# Fitting a helical minibinder to a DUF6884 protein

How does a small protein hold on to a surface where oily and charged groups sit side by side? That was the problem posed by our target, a DUF6884 domain-containing protein from Pseudomonadota. Its site mixed tryptophans and leucines, which favor burial, with arginines and carboxylates, which need either water or a polar partner.

The target's sequence: MQRIGEQPDLFGGPTLSHVAERKGPPKGWQRQLQKWGRCTVIADLESAPLPAINPAPSPAPVFLVACVAAKLDRPAPARDLYASPWFRKARAYVERQEGQWFILSAKHGLIAPETVIAPYDETLGAMKASARRLWGVRVIEAMADQIDAAAPLIVLAGRHYRDPLWPQIERRASAPMEGLGIGQQLAWLAQKW

The starting minibinder, 63 residues long: PPPPLTENQRAHRFIARMEIRLGQMDSPAEIKEHSRKLREFIEALLAENEANGIDDDADDAAQ

Every structure and every verdict on binding here came from computation rather than experiment.

In the starting model, the binder's second helix ran along the target, touching W29 and W36 on one side and the stretch from S130 to D145 on the other. Its first helix lay alongside, and a short third helix met target K128, A129 and S130. At each step, a mutation was compared with the baseline, meaning the best design up to that point.

## R39A

R39A in the binder strengthened predicted binding to the target. The arginine, in the second helix, had rested against target L134 and R138 and formed a salt bridge with E141. Alanine only grazed target L134, V137 and R138, and the binder shifted.

Why might giving up a salt bridge help? Plausibly, a long, positive side chain fitted awkwardly beside the target's own R138, and a methyl group let the helix settle. R39A entered the baseline.

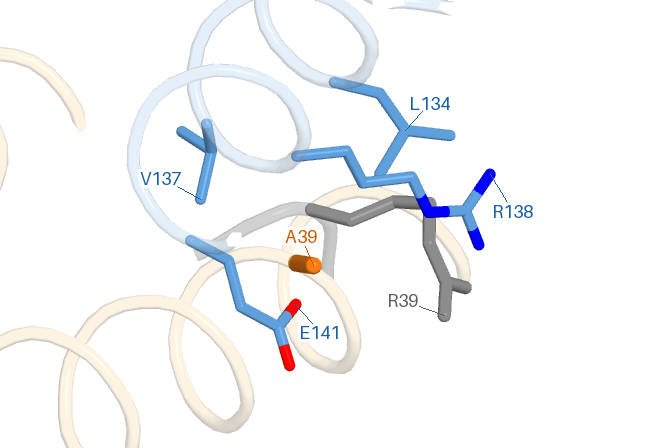
R39A, with the old side chain in gray, the new one in orange, and target L134, V137, R138 and E141 in blue. These views use one predicted model apiece and draw its polar contacts as dashes; a bond that most other predictions lack is treated as absent in the text.

## A44M

Let's talk about A44M. It made little difference to predicted binding. Alanine in the second helix already lay against target W29, and methionine kept the same partner in a shifted pose. The extra hydrophobic length apparently added little, so the baseline kept alanine.

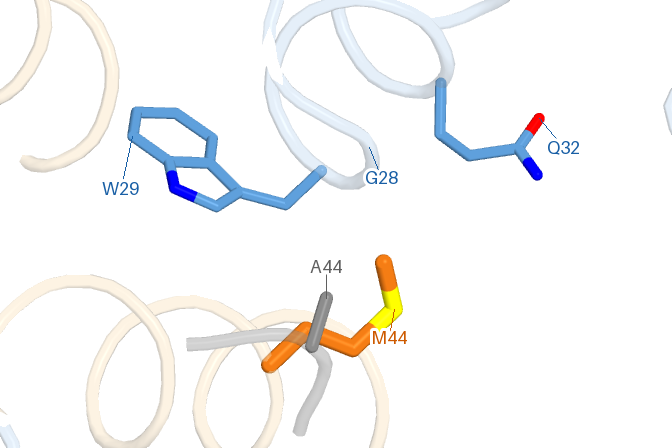
A44M beside target G28, W29 and Q32.

## R13K

Predicted binding after R13K was about the same. This first-helix arginine had merely brushed target F11, and lysine found no lasting partner. The pose moved, bringing binder L46 against target A131, but exchanging one positive residue for another at the margin seemed to matter little. The baseline was unchanged.

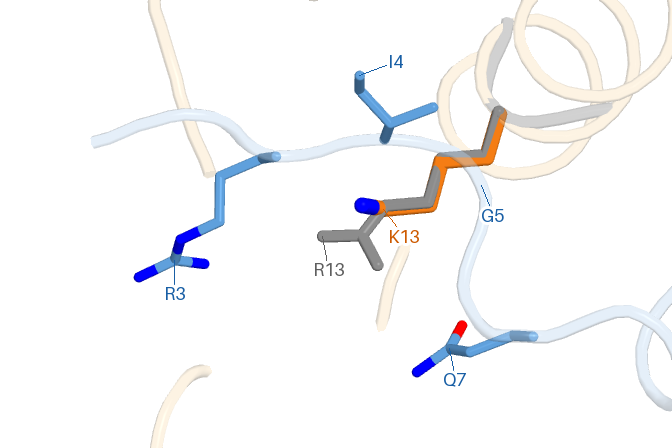
R13K with target R3, I4, G5 and Q7, the old binder superimposed on the new pose.

## F41L

In the F41L variant, the modelled interaction with the target was weakened. Phenylalanine in the second helix had nestled against target W29 and L33. Leucine reached both, and Q32 as well. As the binder moved, its E48 stopped leaning on target W29, although polar contacts formed elsewhere.

Notice that touching more residues did not mean a better fit. A broad aromatic ring may cover a tryptophan better than a branched aliphatic chain can. Phenylalanine stayed.

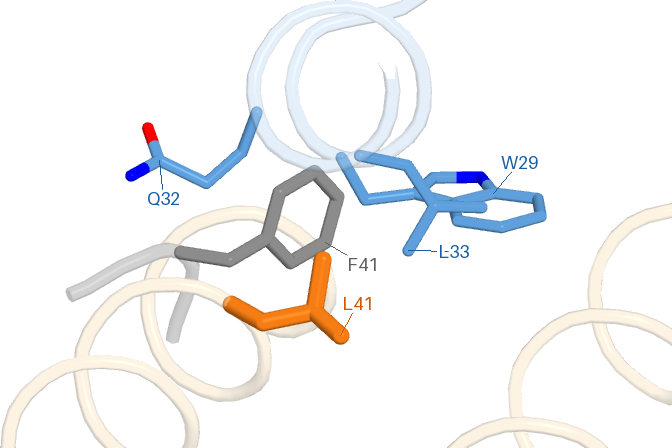
F41L beside target W29, Q32 and L33.

## E43T

E43T in the binder left predicted binding much as it was. The second-helix glutamate had lain against target L134 and made a salt bridge with R138, whereas threonine scarcely reached either. That bridge therefore looked dispensable, though contacts gained elsewhere in the shifted pose may have compensated. The baseline retained glutamate.

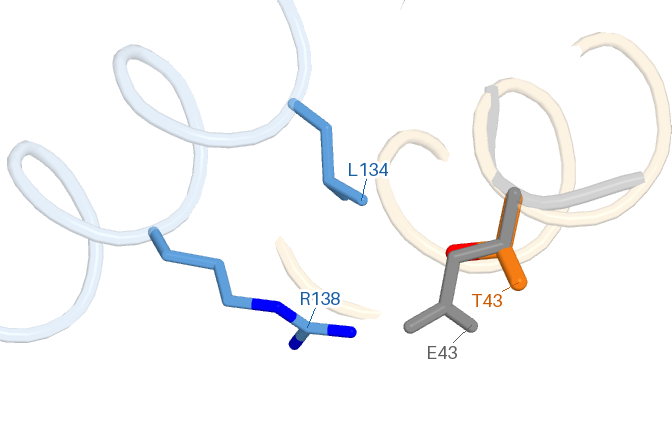
E43T with target L134 and R138, the old binder superimposed on the new pose.

## I42Q

Now consider I42Q. It hurt predicted binding badly. Isoleucine in the second helix had sat among target S130, R133 and L134. With glutamine, the binder could not be placed reliably, so there were no new contacts to interpret.

The likely trouble was putting an amide where hydrocarbon had been, since burying a polar group is costly unless new hydrogen bonds replace those it made with water. The mutation was dropped.

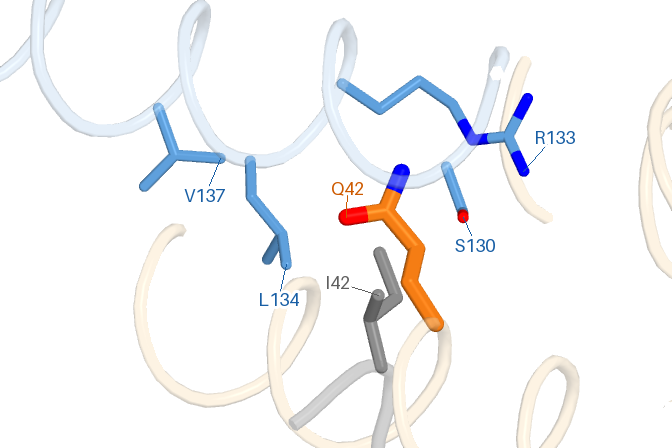
I42Q with target S130, R133, L134 and V137.

## L46I

Predicted binding after L46I was stronger. Both isomers, late in the second helix, rested against target S130. Farther away, binder R21 gained a hydrogen bond to the backbone of target E46. Isoleucine branches closer to the main chain and may have fitted this surface more snugly, but the local contacts did not explain the gain. L46I joined R39A in the baseline.

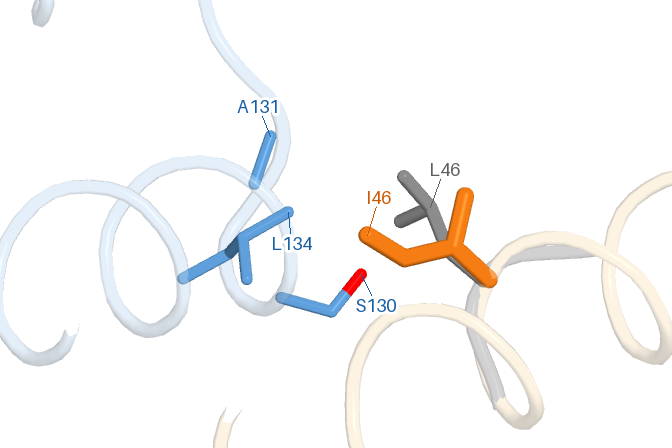
L46I with target S130, A131 and L134, the old binder superimposed on the new pose.

## E48R

In the E48R variant, the predicted interaction was roughly preserved. Glutamate, near the end of the second helix, had touched target G28 and W29 and hydrogen-bonded to their backbone. Arginine made no persistent contact, and the binder shifted, losing hydrogen bonds from its H12 and R21. The glutamate's contacts were apparently worth less than they looked. The baseline stood.

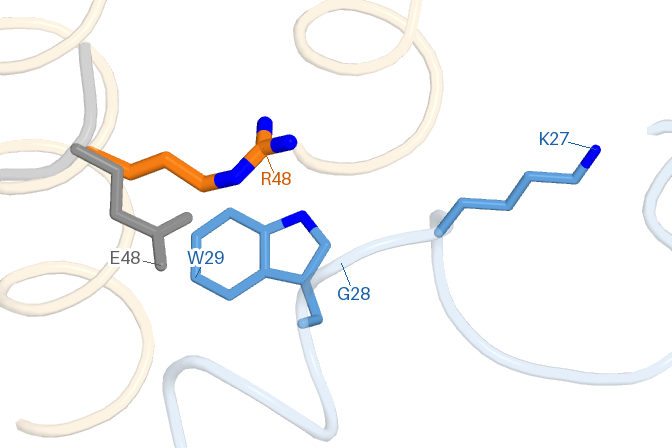
E48R with target K27, G28 and W29, the old binder superimposed on the new pose.

## E48L

E48L in the binder left computed binding essentially unchanged. In a shifted pose, leucine traded the glutamate's hydrogen bonds for nonpolar contact with target P25, W29 and L33. These were chemically suitable neighbors, yet the exchange brought no clear advantage and was not carried forward.

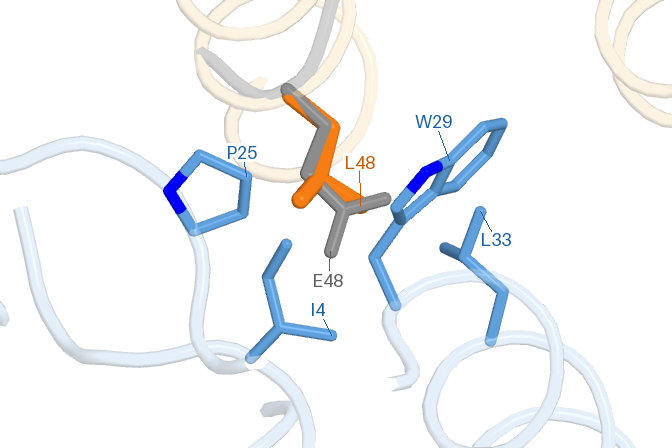
E48L with target I4, P25, W29 and L33, the old binder superimposed on the new pose.

## E43R

Let's turn to E43R. It severely hurt predicted binding. Where glutamate had paired with target R138 beside L134, arginine left the complex without a trustworthy arrangement.

Remember that threonine was tolerated here, so losing the salt bridge was unlikely to be the whole story. More probably, a bulky positive side chain crowded or repelled target R138. Glutamate remained.

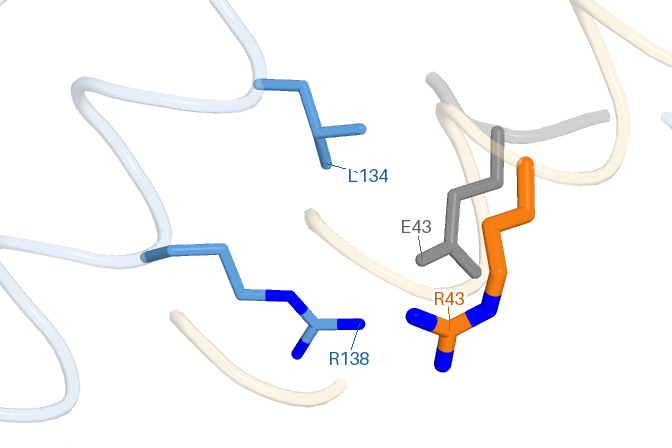
E43R with target L134 and R138, the variant superimposed on the earlier design's pose.

## A39Y

Predicted binding after A39Y was far weaker. Tyrosine pressed against target L134, V137 and R138, which alanine had only skimmed. But the binder moved, separating its R21 from target E46 and its H34 from target L45.

Both arginine and tyrosine had now fared worse than alanine here. That suggested a size limit, with local bulk disturbing the fit elsewhere. The baseline kept alanine.

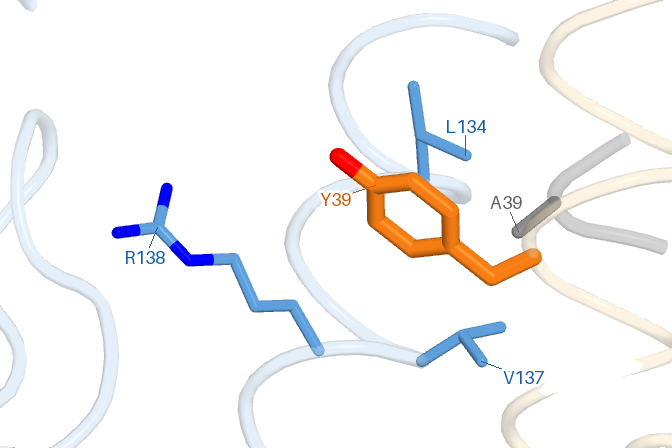
A39Y beside target L134, V137 and R138.

## R36A

In the R36A variant, the modelled interaction held about steady. Arginine and alanine at this second-helix position each made only glancing contact with target E141. Unlike binder R39, this arginine had been peripheral, which may be why trimming it did so little. The mutation was not adopted.

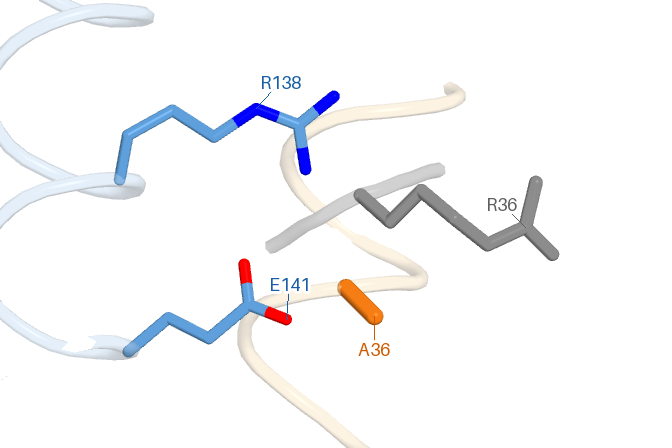
R36A beside target R138 and E141.

## E48Q

E48Q in the binder left predicted binding about where it had been. Glutamate had engaged target G28 and W29, while the neutral amide touched and hydrogen-bonded to W29 in a shifted pose. Negative, positive, nonpolar and neutral polar residues had all performed similarly here, pointing to a permissive position. The baseline again kept glutamate.

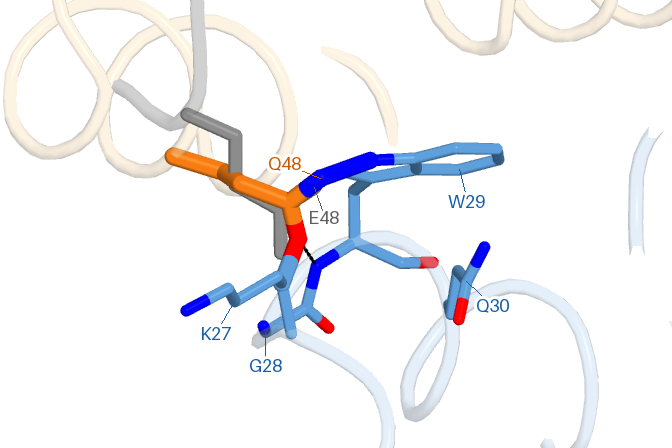
E48Q beside target K27, G28, W29 and Q30.

## D60L

Let's look at D60L. It helped predicted binding. Yet leucine, like the aspartate before it, hardly reached target A129 from the third helix. The binder shifted, and its R21 and H34 lost their contacts with target E46 and L45.

The contacts did not account for this gain. Similar losses had accompanied A39Y, so we should be wary of blaming them for that result. Perhaps leucine, a better helix former than aspartate, steadied the binder's acidic tail. D60L entered the baseline.

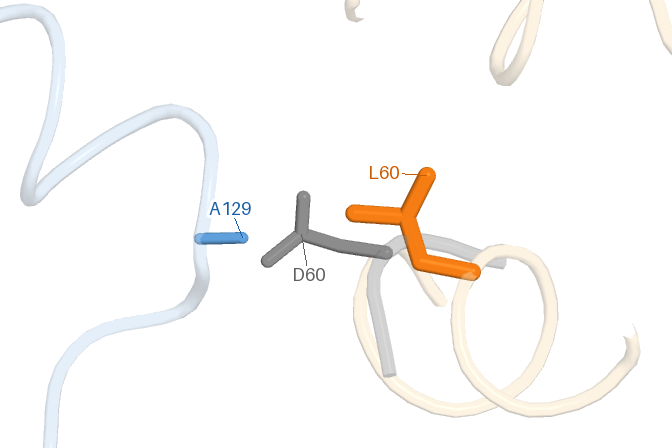
D60L with target A129, the old binder superimposed on the new pose.

## P28M

Predicted binding after P28M was much the same. Proline, at the start of the second helix, had lightly touched target A144 and A149. Methionine settled against both, along with I147 and D148. The pose changed and the first helix found new partners, but binder F14 and L38 came away from target W36. Gains and losses may have cancelled, and proline stayed.

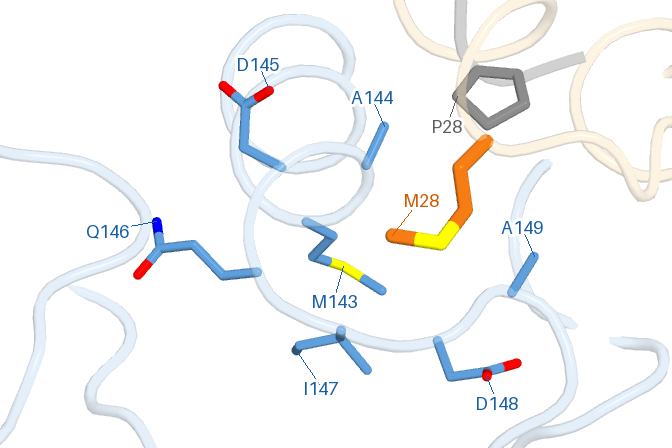
P28M beside the target stretch from M143 to A149.

## R39A, L46I and D60L together

The best design overall carried R39A, L46I and D60L. Its predicted binding was far better than that of the start, and its interface was modelled with confidence.

Its sequence: PPPPLTENQRAHRFIARMEIRLGQMDSPAEIKEHSRKLAEFIEALIAENEANGIDDDADLAAQ

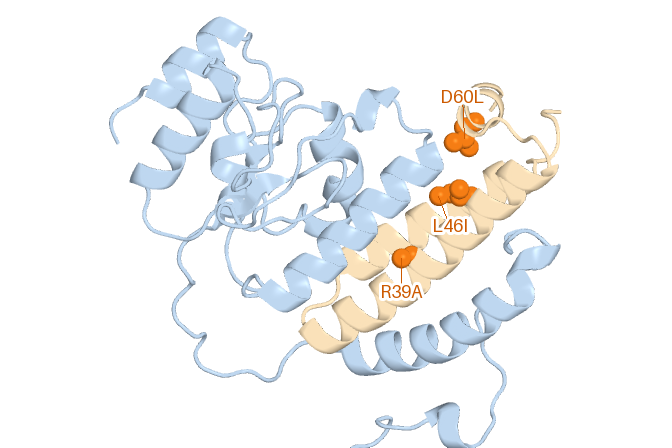
The whole final complex, with the target in pale blue, the binder in pale orange, and side chains that differ from the start as orange spheres.

So what did this target want from a binder? The predictions favored a hydrophobic face on the second helix: an aromatic ring at 41 against target W29, isoleucine at 42 against target S130, R133 and L134, and isoleucine over leucine at 46. They also favored a small residue at binder position 39 and, for less clear reasons, leucine over aspartate at 60.

Around that center, binder F14 and L38 covered target W36, while binder E19, D26 and K32 formed salt bridges with target R133, R171 and D145, respectively. Those positions were never varied, so their individual worth remained untested. Binder positions 13, 28, 36, 44 and 48 accepted the substitutions tried without clear benefit.

Above all, the predictions favored keeping bulk out of binder position 39, a polar amide out of 42, and arginine out of 43, where it would face the target's R138.